# A nanobody against a LysR-family helix-turn-helix protein

The starting design was a 118-residue nanobody (VHH) set against a largely helical surface of a LysR-family regulatory helix-turn-helix protein from Alphaproteobacteria. None of these binders was made or assayed; all structures and binding effects are predictions.

Target sequence, possibly a single domain: MKLSHRQIEAFRAIIESGSVTAAAELLFLTQPSVSRLLADLEAELGFALFARIGRSLTPTPEADAC

Starting nanobody: QVQLVEYGGGSVQAGGYLRLSCVASGSTFSINGMGWYRQAPGKERELVASILRRGITAYADSVKGRFTISRDNAKNTVYLQMNSLKPEDTAVYYCAAIERGDDSFTYWGQGTQVTVSS

The predicted pose of the binder on its target:
């Protein structure tokens, strides 16, 4: 399993900011790029990192264990 | 409510350095991101550097290796060390802050002028 620094950074920025849009701006990325980094990280880990509750993204229990 | 005040602007020669600071006051514990924007005359405001509460930093390509953002959480202060300044760095520099959960920066300082002459 190889996790890229950019993927982990995107994940942490989303956790801290609570918003994919904010994380993208803070990292000088587009929102689609952040979403792709997150999807690639999820594929590598084999589990989802966020659940959608309404319009909100909430860390999954598996994400909290990382 | 959060108030941001910038300090440290001024005029320097090309190749010089300046250090900006931004002091945050008020209800600051919901703030999870801070950054520095700049706006040169006739241009759109652009993000230059950002810092998150836990220390993730990022920079615009035009300033990487020259500018360093840092944060002192005890003082609610964010710094921008600007080295190897160039005339194209001339702008009004704004401190900005974003609350957790917001999509965009909602708190802004008044701005501080930075002028770099050749």
């Amino acid at each position: 399993m190889k996790l890229s620094h950019r993927q982990i950074e995107a994940f942490r920025a989303i956790i801290e900011s609570g918003s994919v849009t904010a994380a993208a701006e803070l990292l000088f990325l587009t929102q689609p790029s952040v979403s792709r980094l997150l999807a690639d990280l999820e594929a590598e880990l084999g589990f989802a990192l966020f659940a959608r509750i309404g319009r909100s993204l909430t860390p999954t229990p598996e994400a909290d264990a990382c | 409510q959060v108030q941001l005040v910038e300090y440290g602007g001024g005029s320097v020669q090309a190749g010089g350095y300046l250090r900006l600071s931004c002091v945050a006051s008020g209800s600051t514990f919901s703030i999870n991101g801070m950054g520095w924007y700049r706006q040169a005359p006739g241009k759109e405001r652009e993000l230059v550097a950002s810092i998150l509460r836990r220390g993730i930093t990022a920079y615009a390509d035009s300033v990487k290796g020259r500018f360093t953002i840092s944060r002192d959480n005890a003082k609610n202060t964010v710094y921008l060390q600007m080295n190897s300044l160039k005339p194209e760095d001339t702008a009004v520099y704004y401190c900005a802050a974003i609350e957790r959960g917001d999509d965009s920066f909602t708190y802004w300082g008044q701005g501080t002028q930075v002028t770099v002459s050749s």

Residues are numbered sequentially along each chain, without an antibody numbering scheme. All three binding loops, CDR1 to CDR3, met the target. Binder residues N32, L52, R53, R54 and R100 surrounded target E16, while G101 and D103 hydrogen-bonded to target S17 and S19, respectively. Further along, binder S50, A58 and F105 joined framework residues Y37, L47 and A60 in covering the target from E25 to F28.

## The surface around target L26

The binder bearing N32I/S50G/A58L was predicted to fall far short of the starting design. Binder N32 had hydrogen-bonded to the backbone of target E16, S50 had done likewise with L26, and A58 had rested against target L27 and F28. The mutant could not be placed reliably. Removing two hydrogen-bonding side chains and enlarging a small one could each have contributed.

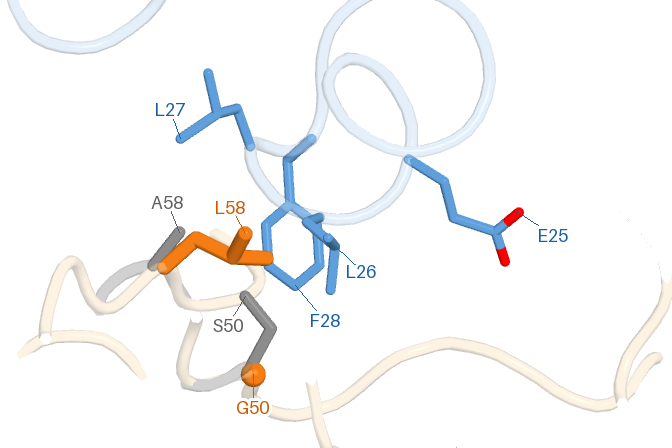
A58L and S50G overlaid on the earlier pose near target E25 to F28, with old side chains in gray, new ones in orange and target residues in blue. Only one of the repeated predictions is pictured each time, with dashes for its possible hydrogen bonds; the text counts only contacts that most of the models share.

When L52D/Y59F/G101D was introduced into the starting design, predicted binding declined sharply. Binder L52 had lain against target A13, E16 and L26, G101 had shared a backbone hydrogen bond with target S17, and Y59 had only grazed F28. No dependable pose emerged. The added carboxylates plausibly suited neither the nonpolar patch nor the acidic E16.

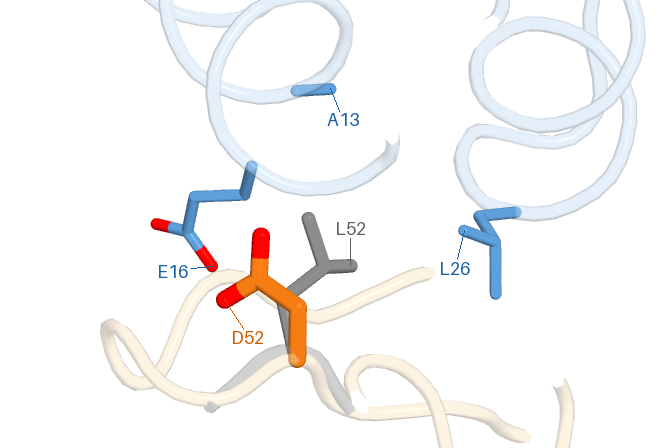
L52D overlaid on the earlier pose, with target A13, E16 and L26.

Predicted affinity improved with G33A. Binder G33 had made no lasting contact, whereas the alanine reached target L26, suggesting that its methyl group filled a small gap. Nearby, binder L52 exchanged target L26 for R12, and I98 met S17. Binder R54 lost its packing on E16 and approached the like-charged R12, and R100 lost its hydrogen bond to E16. This mutant became the working design.

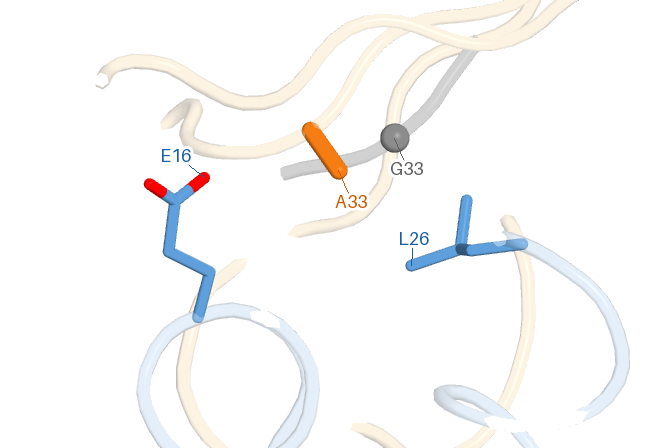
G33A beside target E16 and L26.

## The polar rim at target E16

With N32K/R54E/R100F, the binder was predicted to rank far below the working design. Binder N32 had bonded to target E16 through its side chain and R54 through its backbone, while R100 had only skimmed I15 and E16. Reversing the charge at 54 might have eased repulsion from target R12, but the mutant had no reliable pose in which to assess this.

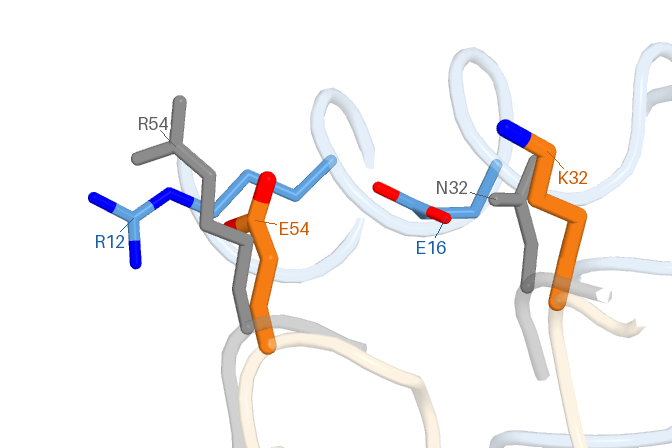
R54E and N32K with target R12 and E16.

The mutant carrying N32E/A58K/D103G greatly underperformed the working design in the predictions. Its placement was uncertain. Binder D103 had been only lightly engaged, so the likelier liabilities were an acid where N32 had bonded to target E16, and a long, charged lysine where A58 had met the hydrophobic L27 and F28.

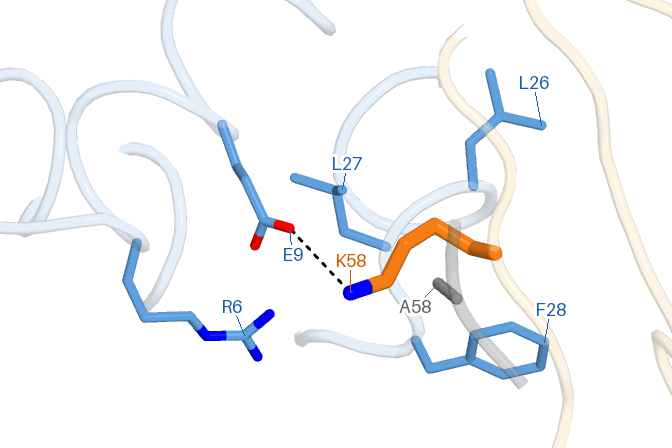
A58K with target R6, E9, L26, L27 and F28.

When R100Y was introduced, modelled binding held steady. The tyrosine lay against target E16, S17 and G18, where arginine had made little contact. Binder L52, R54 and G101 recovered earlier interactions, but L52 left target R12, I98 left S17, and R53 lost its backbone hydrogen bond to E16. Gains and losses apparently cancelled, and R100 was retained.

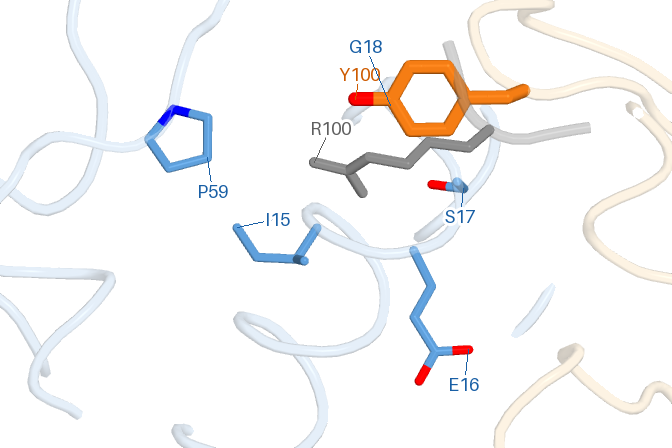
R100Y with target I15 to G18 and P59.

## CDR2 and the target helix from E9 to S17

Computed affinity was severely compromised by A33L/L52Y/D102N. Binder A33 had touched target L26, L52 had covered R12, A13 and E16, and D102 had been peripheral. No trustworthy complex was obtained. Enlarging both 33 and 52 may have overfilled the space between target E16 and L26.

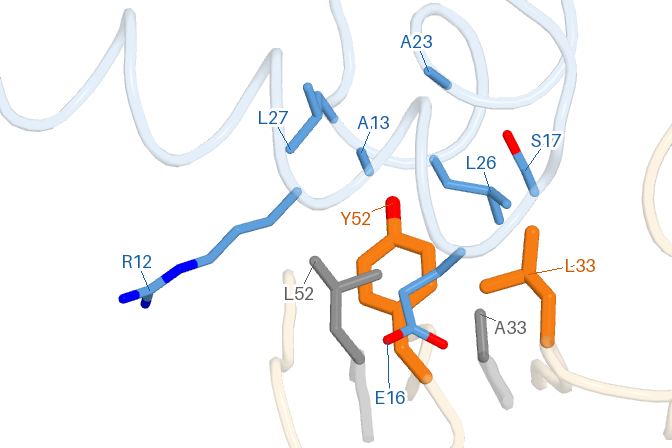
L52Y and A33L among target R12, A13, E16, S17 and L26.

With R53Y/R54Q/Y59W, the nanobody was expected to bind far less well than the working design. Binder R53 and R54 had engaged target E16 through their backbones, and Y59 had scarcely reached F28. Backbone bonds can in principle survive substitution, so these contacts did not explain why the mutant lacked a settled pose.

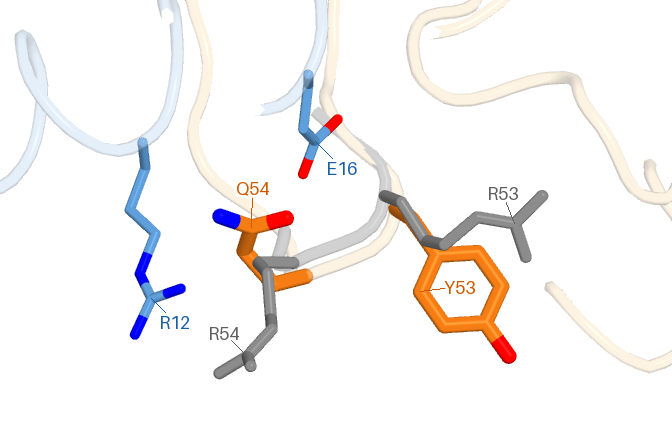
R54Q and R53Y overlaid on the earlier pose, with target R12 and E16.

The binder bearing I56H was predicted to perform like the working design. Isoleucine had touched target E9 and R12, whereas histidine kept only E9. Packing against R12 from this position therefore seemed dispensable, though the mutation was not carried forward.

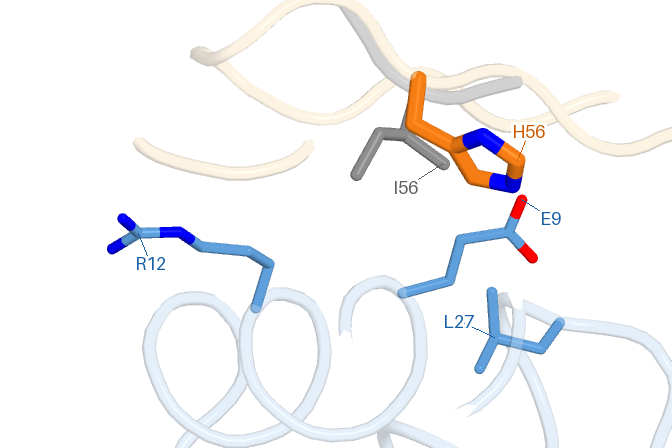
I56H with target E9, R12 and L27.

On introduction of L52W/Y59L/F105M, computed binding declined. The tryptophan gave up target R12 and spread across A13, E16, S17, A23 and L26. Binder M105 still met target L26, and L59 remained marginal. The pose shifted: among other changes, binder D102 gained a salt bridge to target R55, while A33 lost L26 and I98 lost S17. The large ring may have won its contacts at its neighbours' expense.

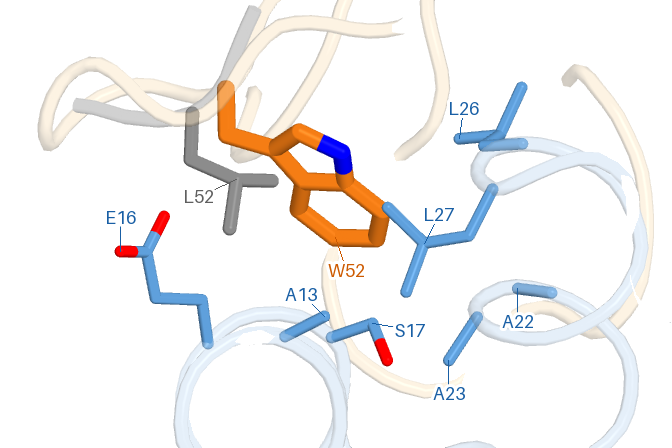
L52W with target A13, E16, S17, A23 and L26.

## Between target S17 and L26

Predicted affinity rose with N32G/R54Y/I98Y. Binder I98 had reached only target S17, but Y98 spanned S17, A22 and L26. Y54 made little contact, yet removed a positive charge from beside target R12. G32 surrendered the asparagine's hydrogen bond, while neighbouring A33 left L26 to pack against target E16 and bond to it backbone to backbone. Binder Y37 also gained packing on E25. Broader aromatic contact, less repulsion and a closer CDR1 backbone could all have helped. All three mutations joined G33A in the working design.

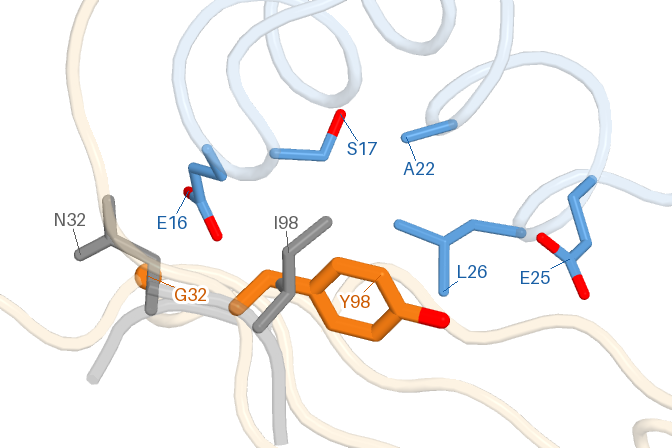
I98Y and N32G with target E16, S17, A22, E25 and L26.

With L52F/Y54K/I56T, the binder ranked far below this new working design in predicted binding. It adopted a different pose, in which position 52 had moved from target R12, A13 and E16 to A22, E25 and L26. Binder T56 had left E9 and R12, and K54 found no steady partner. The bulkier ring, or the return of a positive charge near R12, may have dislodged CDR2.

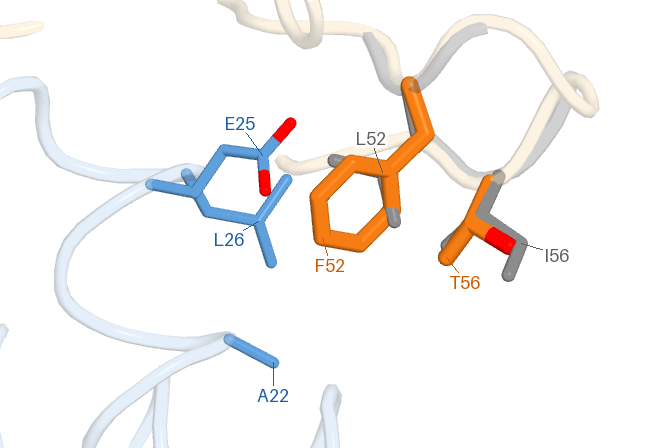
L52F and I56T with target A22, E25 and L26, the old binder overlaid on the new pose.

The R100S mutant matched the working design in modelled binding. Serine packed against target E16, which arginine had only brushed, while binder R53 lost its own packing there. Together with R100Y, this suggested that the side chain at 100 mattered little. The working design was unchanged.

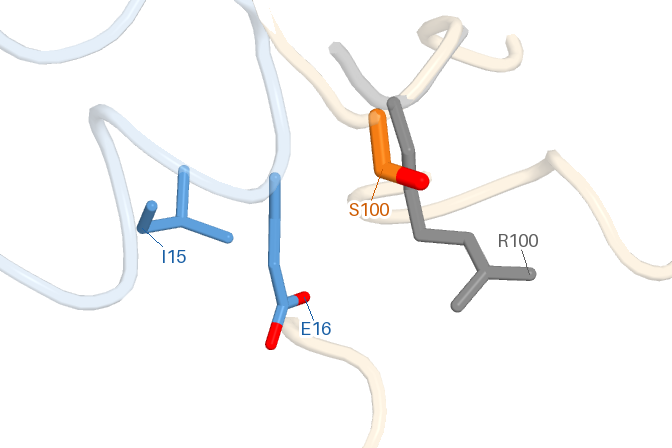
R100S beside target I15 and E16.

## The central CDR2 contacts

When G32I/L52G/R53K was introduced, predicted binding fell steeply. Binder G32 had lain lightly beside target E16, R53 had bonded to and packed against it, and L52 had covered R12, A13 and E16. The mutant had no well-defined placement. Deleting the leucine side chain probably left a void, and isoleucine at 32 may have obstructed the approach of CDR1.

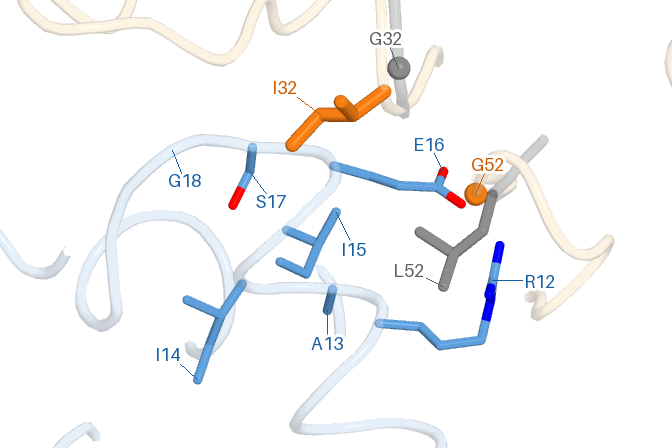
L52G and G32I overlaid on the earlier pose, along target R12 to G18.

Expected affinity was heavily reduced by S50G/R53K/R100I. Binder K53 kept the backbone hydrogen bond to target E16 but not the packing, I100 was as peripheral as arginine had been, and A33 gained a bond to E16. G50 lost the serine's hydrogen bond to target L26 and most of its contact there. That loss seemed the likeliest cause, although it was not isolated.

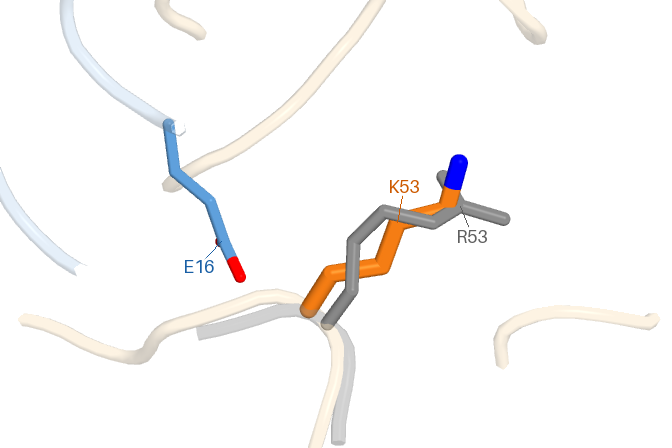
R53K beside target E16.

With S50I alone, the binder was predicted to rank far below the working design. Serine had fitted against target L26 and hydrogen-bonded to its backbone; with isoleucine, no convincing pose was found. Isoleucine is bulkier and lacks a hydroxyl. Both mutants containing S50G had also fared badly, pointing to a need for a small hydrogen-bonding side chain.

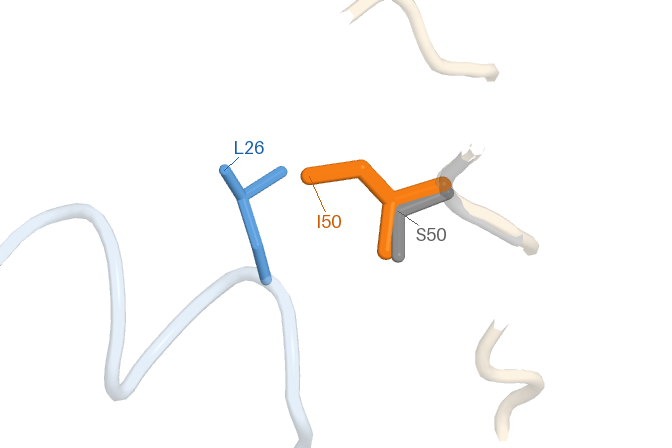
S50I overlaid on the earlier pose, beside target L26.

## CDR3 near target I15 and P59

The binder bearing I56L/Y59G/G101L was predicted to outperform the working design. L101 preserved the backbone hydrogen bond that glycine had made with target I15 and added nonpolar contact with I15 and P59. Binder L56 kept target E9 but not R12, and position 59 still only grazed F28. Elsewhere, binder A33 gained a bond to E16 and D103 settled against G18 and S19, while R53 lost packing on E16, and D102 and S104 lost hydrogen bonds to target T58 and S17. Hydrophobic burial by L101 was a plausible source of the gain, but was never examined alone. All three mutations were kept.

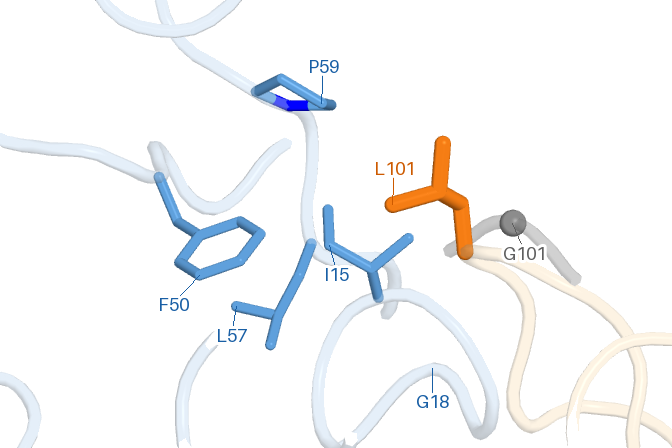
G101L with target I15, G18, F50, L57 and P59.

## The interface as a whole

The best design carried N32G/G33A/R54Y/I56L/Y59G/I98Y/G101L. It was predicted to bind far better than the starting nanobody, and its interface was modelled with confidence.

Final nanobody: QVQLVEYGGGSVQAGGYLRLSCVASGSTFSIGAMGWYRQAPGKERELVASILRYGLTAGADSVKGRFTISRDNAKNTVYLQMNSLKPEDTAVYYCAAYERLDDSFTYWGQGTQVTVSS

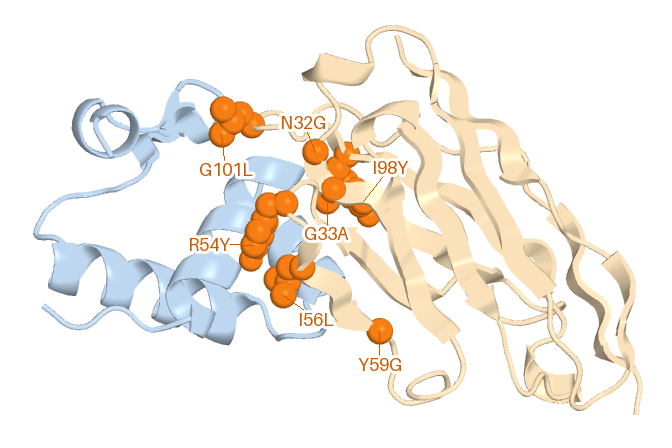
The final complex, with the target in pale blue, the binder in pale orange and side chains that differ from the start as orange spheres.

The predictions favored a binder that held target E16 through backbone groups at 33, 53 and 54, and bonded to the backbone of target L26 through S50. Binder L52 covered target R12, A13 and E16, while Y37, L47, A58 and A60 lay along E25 to F28. Single mutations supported alanine at 33 and serine at 50. Glycine at 32, tyrosines at 54 and 98, and leucine at 101 were favored only within combinations, the last two extending coverage toward target A22, L26 and P59. Binder positions 56 and 100 tolerated some variety.

The predictions argued against removing the hydroxyl at 50 and, less directly, against making 52 aromatic, acidic or glycine. They also disfavored combinations that placed bulky or charged residues at 32 or 58, or leucine at 33. This surface appeared best suited to compact side chains at the centre of the interface, with larger aromatic and aliphatic groups supplied by CDR3.